User: The target is a DNA-binding protein from Bacillales: MKIKITKSGMKKDEGFFRTEFGEGRGIWCGAPVEPDTETDVEFELSELLMRWVDILPVPTSEFNTRLEGDKVVFTGVLENIEEDGTGFLRIGEGLVMFECLGEPMALGVFVEVQVRNVSIYPLSI

The starting nanobody, numbered sequentially along its chain, is: QLQLVESGGGLVQAGGSMRLSCAASRNVKVLVFGWHRQAPGKQRELVAKILSRSTHYADSVKGRFTISRDNTKNTVYLQMNSLKVEDTAVYYCAALLSLRSDAYWGQGTQVTVSS

Folding the sequences together gives this model.
Amino acid sequence: MKIKITKSGMKKDEGFFRTEFGEGRGIWCGAPVEPDTETDVEFELSELLMRWVDILPVPTSEFNTRLEGDKVVFTGVLENIEEDGTGFLRIGEGLVMFECLGEPMALGVFVEVQVRNVSIYPLSI
Amino acid sequence: QLQLVESGGGLVQAGGSMRLSCAASRNVKVLVFGWHRQAPGKQRELVAKILSRSTHYADSVKGRFTISRDNTKNTVYLQMNSLKVEDTAVYYCAALLSLRSDAYWGQGTQVTVSS
Repeated sequence: MKIKITKSGMKKDEGFFRTEFGEGRGIWCGAPVEPDTETDVEFELSELLMRWVDILPVPTSEFNTRLEGDKVVFTGVLENIEEDGTGFLRIGEGLVMFECLGEPMALGVFVEVQVRNVSIYPLSI
Repeated sequence: QLQLVESGGGLVQAGGSMRLSCAASRNVKVLVFGWHRQAPGKQRELVAKILSRSTHYADSVKGRFTISRDNTKNTVYLQMNSLKVEDTAVYYCAALLSLRSDAYWGQGTQVTVSS
């Protein structure tokens, strides 16, 4: 996913970013880049998520990234959840990786995911 | 240490087809496989990547190239159709085991498209 870091946040390496689908906030986990540099990234959510609490099906078919108070909200396709609870959300061509527990959910549907802690990795492949 | 072994490169005429293969040296869970290419005098660029079932393609290859993976063989494929002279490059396989780690890279395989 292509993003621009638009300004620094309060925490070390924290930045606000813009995507093609909206805005977000996260911790930059790569070599320093200049502000407003367009960079390809993937995201990791640093919290253990509960299905049907932190991950909820939505009736939309549109990707979204947005800020809501102290949270970042991702809307995308729940692509897969591995046996070990490793989950993958697709936002356009971007990847969001997370760990989850809870009752099974349908795959290939649009979901909304809310988190406080996002890690931003520059694309290494 | 994980190694990636590419195969299937060579010489092909424009309009032709070619399939690249890349096998991981150990039975490990690969998060993302990718194909990149580097033409002479140019920077390496993403061609395609695959994660579980989701695929992503560079605009220059959409509709002509297809990435696939076989997790039972820890192998990724690149089917290249309707090849053009501008597809001439060294093609590199990449594997990412975790977002927190560096990717593993293959040695590259030459693809040459002649007019």

Advisor: All structures and binding effects here are computed predictions, not experimental measurements.

User: What does A103I, in the binder's CDR3, do?

Advisor: It ranks worse than the starting design, which remains the incumbent. Binder Ala103 only grazes target Ser124 and Ile125, and with isoleucine the complex cannot be placed reliably. There may be too little room for a larger side chain.

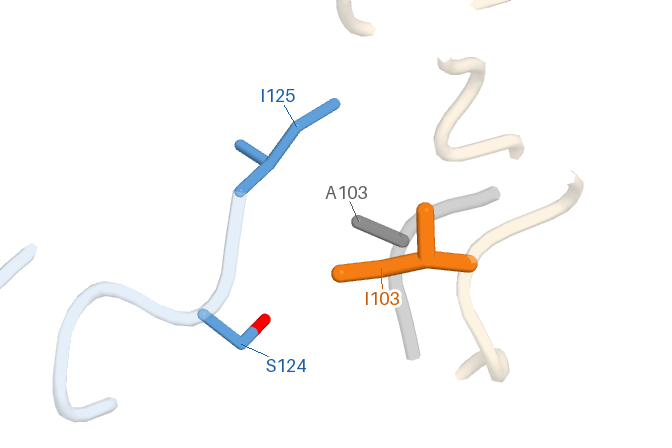
A103I is shown with the old side chain in gray, the new one in orange, and target Ser124 and Ile125 in blue. Dashes in these pictures mark polar contacts in a single prediction; the description keeps to bonds found in a majority of the models.

User: What about S54T in CDR2?

Advisor: Computed binding goes up, making this variant the incumbent. Binder Ser54 hydrogen-bonds to target Glu79 through both backbone and side chain. Threonine loses the backbone bond but keeps the other and rests against target Leu95, probably helped by its extra methyl group. Binder Trp105 also gains contact with target Ile125.

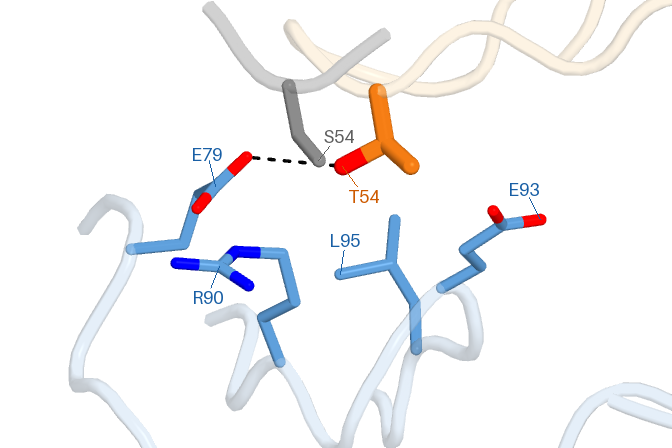
S54T is shown with target Glu79, Arg90, Erg93 and Leu95.

User: How does L51I, in the same loop, fare?

Advisor: It scores above the incumbent and is carried forward. Both isomers lie against target Glu42, Phe88 and Leu95, so the contacts alone do not explain the gain. Isoleucine's shape may fit this largely hydrophobic patch more closely.

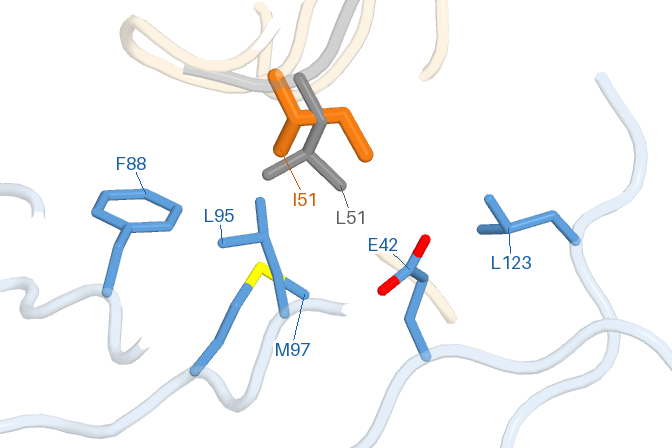
L51I appears among target Glu42, Phe88, Leu95, Met97 and Leu123.

User: And A95Y in CDR3?

Advisor: This edit is predicted to impair binding and is dropped. Tyrosine, like alanine, only brushes target Ile125. Meanwhile, binder Thr54 loses contact with target Leu95, and binder Arg100 loses its hydrogen bond to target Tyr121, suggesting that the ring disturbs the interface indirectly.

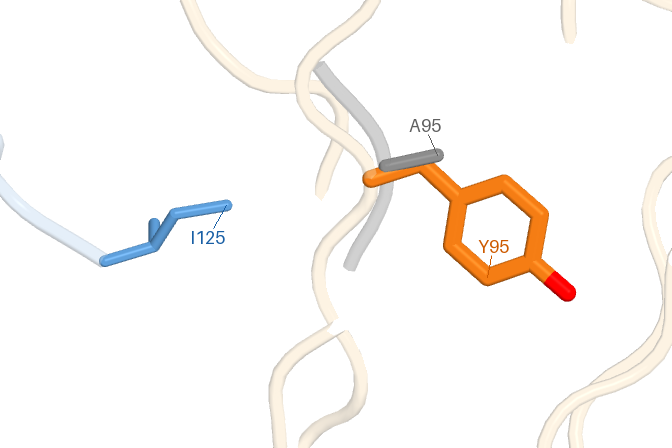
A95Y is drawn with target Ile125.

User: What happens with L96F, next door?

Advisor: The variant ranks worse, so leucine stays. Binder Leu96 sits against target Ile125, and phenylalanine keeps that contact while also reaching target Leu123. However, binder Val32 loses its hold on Ile125, so the ring may shift the target's C-terminal tail.

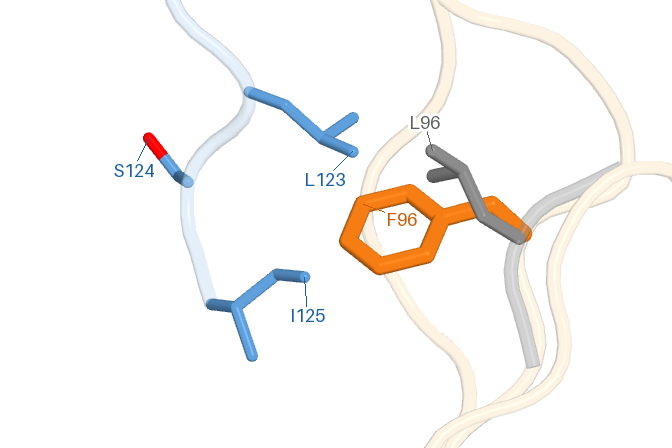
L96F is shown beside target Leu123, Ser124 and Ile125.

User: Back in CDR2, what does I51Y do?

Advisor: It scores about level with the incumbent, and isoleucine is retained. Tyrosine keeps the contacts with target Glu42, Phe88 and Leu95 and adds a hydrogen bond to Glu42. Binder Leu96 parts from target Ile125, which may cancel any benefit.

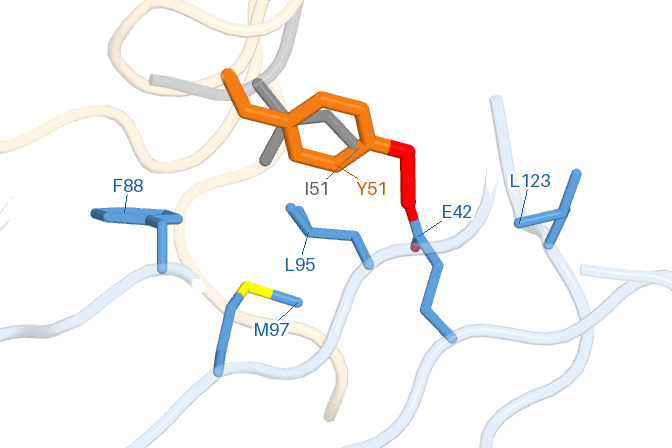
I51Y appears with target Glu42, Phe88, Leu95, Met97 and Leu123.

User: How about R100V in CDR3?

Advisor: Computed binding goes down, and the edit is discarded. Binder Arg100 both leans on target Tyr121 and hydrogen-bonds to it. Valine preserves the nonpolar contact, but its side chain cannot make the bond, a plausible cause of the drop.

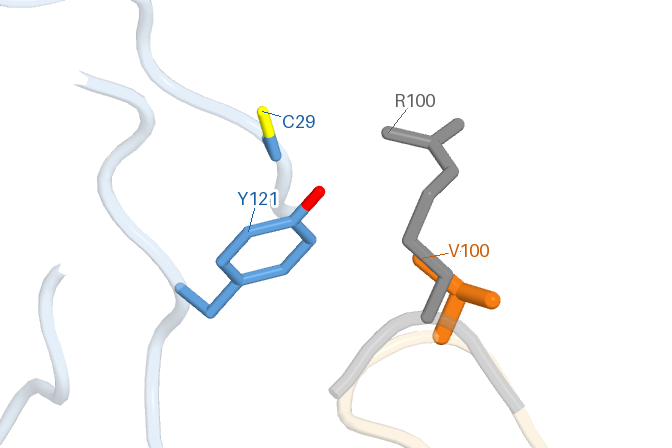
R100V is drawn with target Cys29 and Tyr121.

User: And R100L?

Advisor: It scores below the incumbent too, so arginine stays. Leucine is longer than valine but likewise touches target Tyr121 without a hydrogen bond. That supports the idea that arginine's polar end is useful in this incumbent.

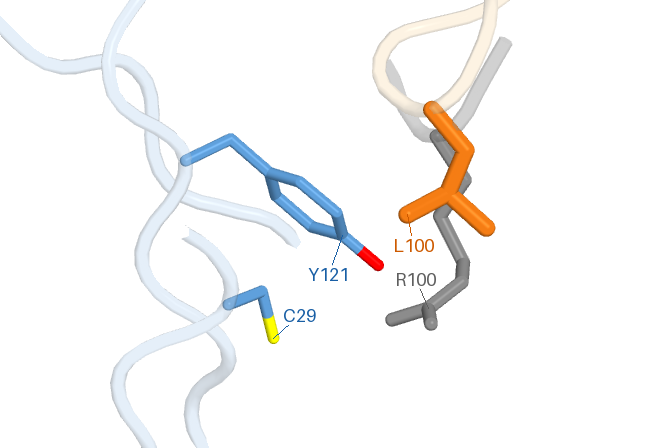
R100L is shown with target Cys29 and Tyr121.

User: What comes of the neighboring edit L99F?

Advisor: The variant is predicted to bind more tightly and becomes the incumbent. Phenylalanine meets the same target residues as leucine: Glu42, Met97 and Tyr121. Its broad ring may cover them more fully, and methionine and tyrosine are generally good partners for aromatic side chains.

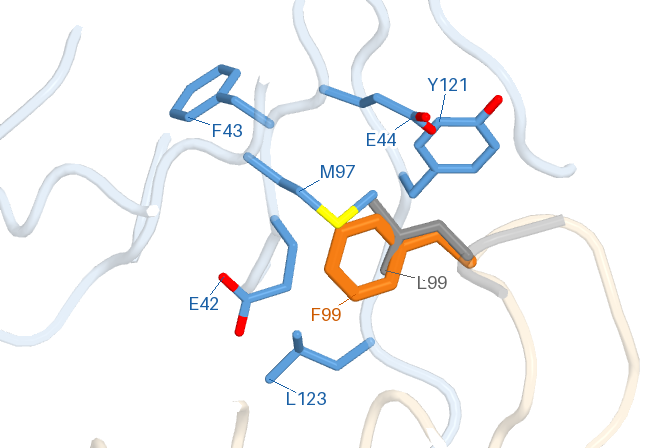
L99F appears among target Glu42, Phe43, Glu44, Met97, Tyr121 and Leu123.

User: What does I51T do in CDR2?

Advisor: It ranks far worse and is rejected. In this incumbent, binder Ile51 nestles against target Phe88 and Leu95, whereas the threonine variant has no dependable binding arrangement. Threonine branches like isoleucine but is smaller and polar, which probably suits those hydrophobic neighbors poorly.

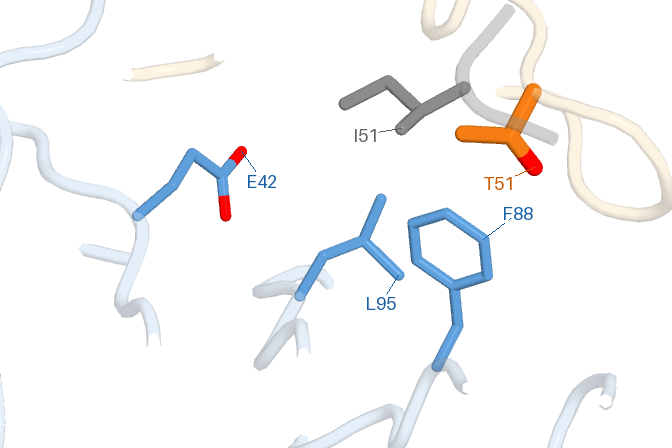
I51T is drawn with target Glu42, Phe88 and Leu95.

User: What if L96Q, F99Y and D102E are made together in CDR3?

Advisor: Together they are predicted to improve binding, and all three enter the incumbent. Binder Gln96 keeps leucine's contact with target Ile125 and adds a hydrogen bond to target Ser124. Binder Tyr99 retains phenylalanine's partners, target Glu42, Met97 and Tyr121, while neither aspartate nor glutamate at 102 engages the target consistently. Target Ile125 also gains binder Ala103 as a neighbor and loses binder Trp105. The new hydrogen bond may contribute, but no single edit can be credited.

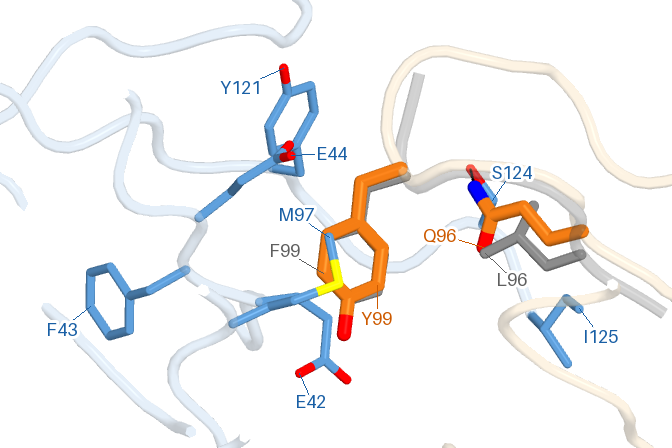
F99Y and L96Q are shown with target Glu42, Met97, Tyr121, Ser124 and Ile125.

User: From there, how does Q96Y fare?

Advisor: It is predicted to bind more weakly, so glutamine remains. Tyrosine still touches target Ile125 but gives up the hydrogen bond to target Ser124. Binder Ala94 and Ala103 lose contact with Ile125 as binder Leu46 gains it. As with phenylalanine, a ring here seems to reseat the target's tail.

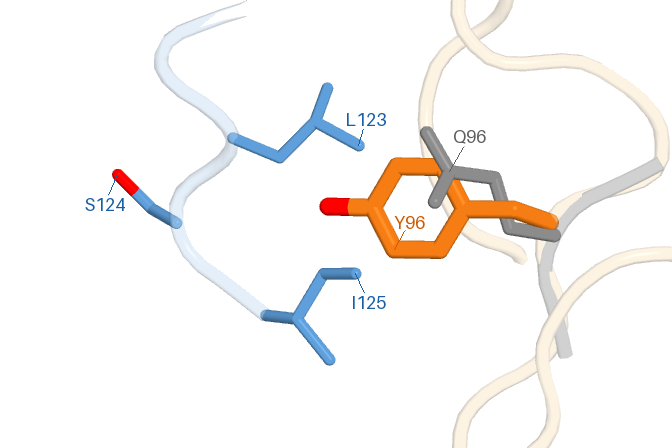
Q96Y appears beside target Leu123, Ser124 and Ile125.

User: What about A95W, one residue earlier?

Advisor: That variant scores below the incumbent and is set aside. Despite its size, tryptophan makes only the same glancing contact with target Ile125 as alanine. Binder Trp105 replaces binder Ala103 against Ile125, again suggesting that bulk at 95 rearranges its surroundings without adding a useful contact of its own.

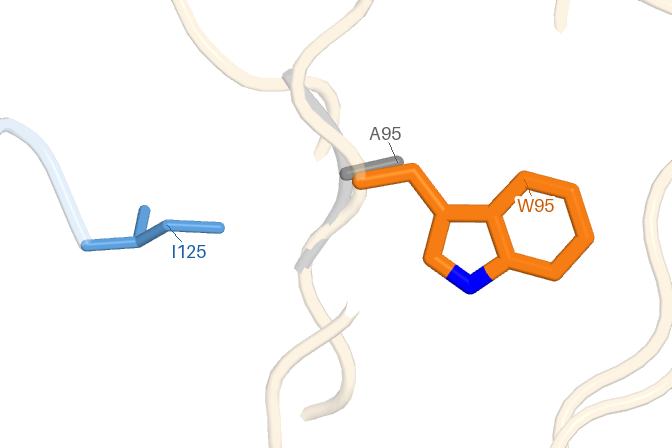
A95W is drawn with target Ile125.

User: And R100I, further along CDR3?

Advisor: Computed binding is essentially unchanged, and arginine is kept. Both side chains rest on target Tyr121, although binder Arg53 loses its hydrogen bond to the backbone of target Glu79. Binder Arg100 no longer hydrogen-bonds to Tyr121 in this incumbent, which may be why replacing it costs less than it does in the valine and leucine variants.

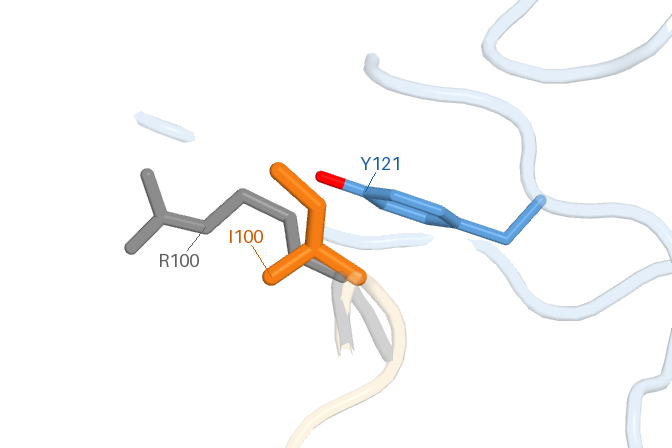
R100I is shown beside target Tyr121.

User: What is the effect of R53T in CDR2?

Advisor: It ranks about the same, leaving the incumbent in place. Binder Arg53 hydrogen-bonds to the backbone of target Glu79 and lies along target Asn80, while threonine scarcely reaches either. Those contacts apparently add little overall, perhaps because holding a flexible arginine still has its own cost.

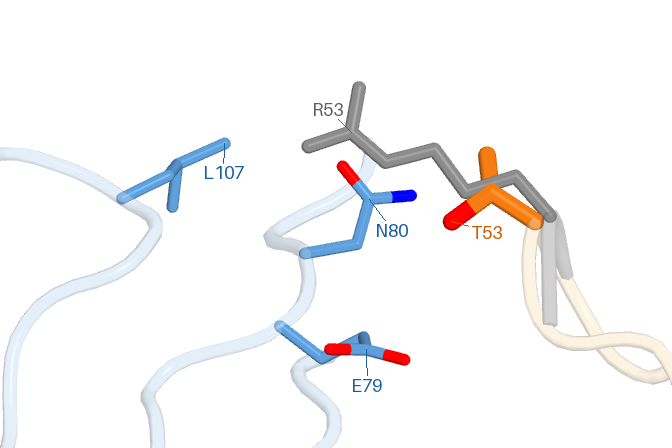
R53T appears with target Glu79, Asn80 and Leu107.

User: How does A94Y, at the start of CDR3, do?

Advisor: Computed binding goes down sharply, so alanine stays. Binder Ala94 tucks against target Ile125, but tyrosine makes no lasting contact with the target. Binder Val32 also loses Ile125, and the hydrogen bonds from binder Arg53 to target Glu79 and from binder Gln96 to target Ser124 disappear. The ring probably crowds the space that receives the tail.

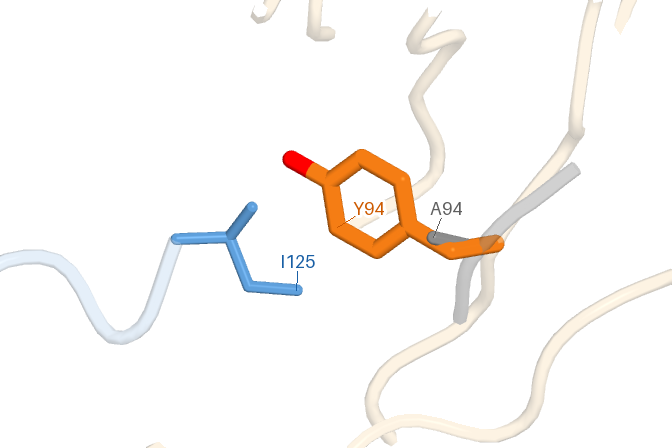
A94Y is drawn with target Ile125.

User: What about I51L, which restores the original CDR2 residue?

Advisor: It scores far below the incumbent and is not kept. Leucine touches target Phe88 and Leu95 just as isoleucine does, so the local contacts do not explain the large drop. Further away, binder Tyr99 gains contact with target Glu44, while binder Gln96 and Ala103 lose target Ile125. The shape at 51 may therefore influence how the whole binder sits.

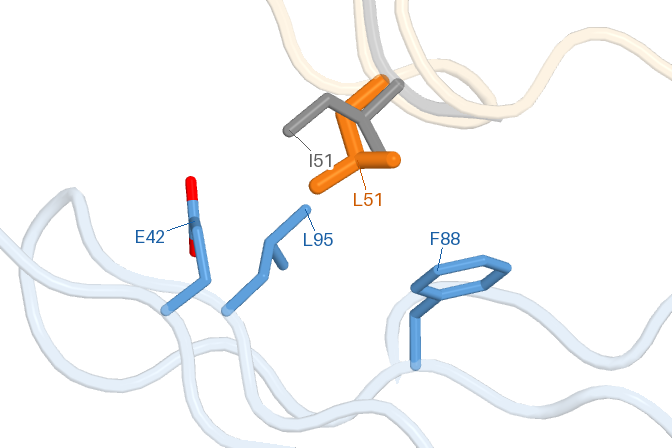
I51L is shown with target Glu42, Phe88 and Leu95.

User: And Y99L, the corresponding reversal in CDR3?

Advisor: It is predicted to impair binding, and tyrosine stays. Leucine still meets target Glu42, Met97 and Tyr121, though binder Arg53 loses its hydrogen bond to the backbone of target Glu79. Taken with L99F, this suggests that an aromatic ring fits here better than leucine.

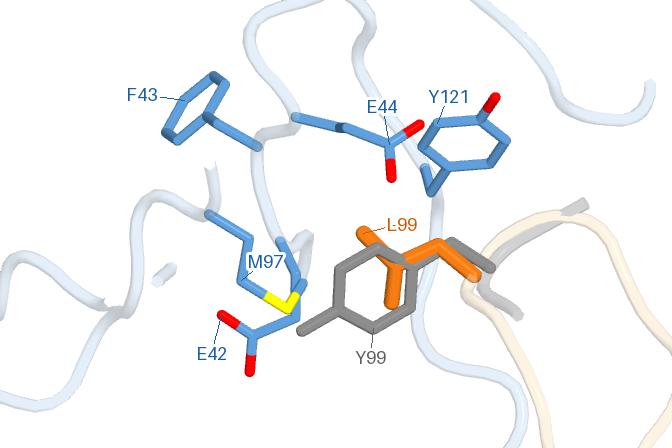
Y99L appears among target Glu42, Phe43, Glu44, Met97 and Tyr121.

User: Which design is best overall?

Advisor: The incumbent carrying L51I, S54T, L96Q, L99Y and D102E ranks far better than the start, and its interface is predicted with confidence.

Its sequence is: QLQLVESGGGLVQAGGSMRLSCAASRNVKVLVFGWHRQAPGKQRELVAKIISRTTHYADSVKGRFTISRDNTKNTVYLQMNSLKVEDTAVYYCAAQLSYRSEAYWGQGTQVTVSS

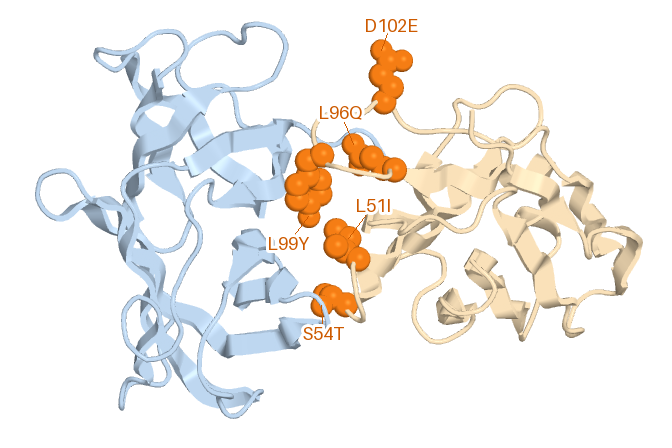
The whole final complex is shown with the target in pale blue, the binder in pale orange, and side chains that differ from the start as orange spheres.

User: What does this target want from a binder?

Advisor: The predictions favor hydrophobic cover for the target's strands. Binder Leu31 lies on target Phe88 and Met97, binder Ile51 on target Phe88 and Leu95, and binder Tyr99 on target Glu42, Met97 and Tyr121. Isoleucine is favored at 51, with tyrosine comparable, and an aromatic ring is favored at 99.

Polar binder residues meet the acidic groups around that patch. Lys29 forms salt bridges with target Glu82 and Asp84, Lys49 pairs with target Glu42, and Ser52 hydrogen-bonds to target Asn80 and Glu82, though no variant tests these. At binder position 54, threonine is preferred to serine, reaching both target Glu79 and Leu95.

The target's terminal Ile125 settles among binder Val32, His36, Ala94, Gln96 and Ala103. Here the predictions favor keeping alanine at 94, 95 and 103, while glutamine at 96 is supported only as part of a combined change. Binder position 53 tolerates threonine, and nothing tried at 100 beats arginine.

The binder edits to avoid, by these predictions, are threonine or leucine at 51, leucine at 99, aromatic rings at 94 through 96, valine or leucine at 100, and isoleucine at 103.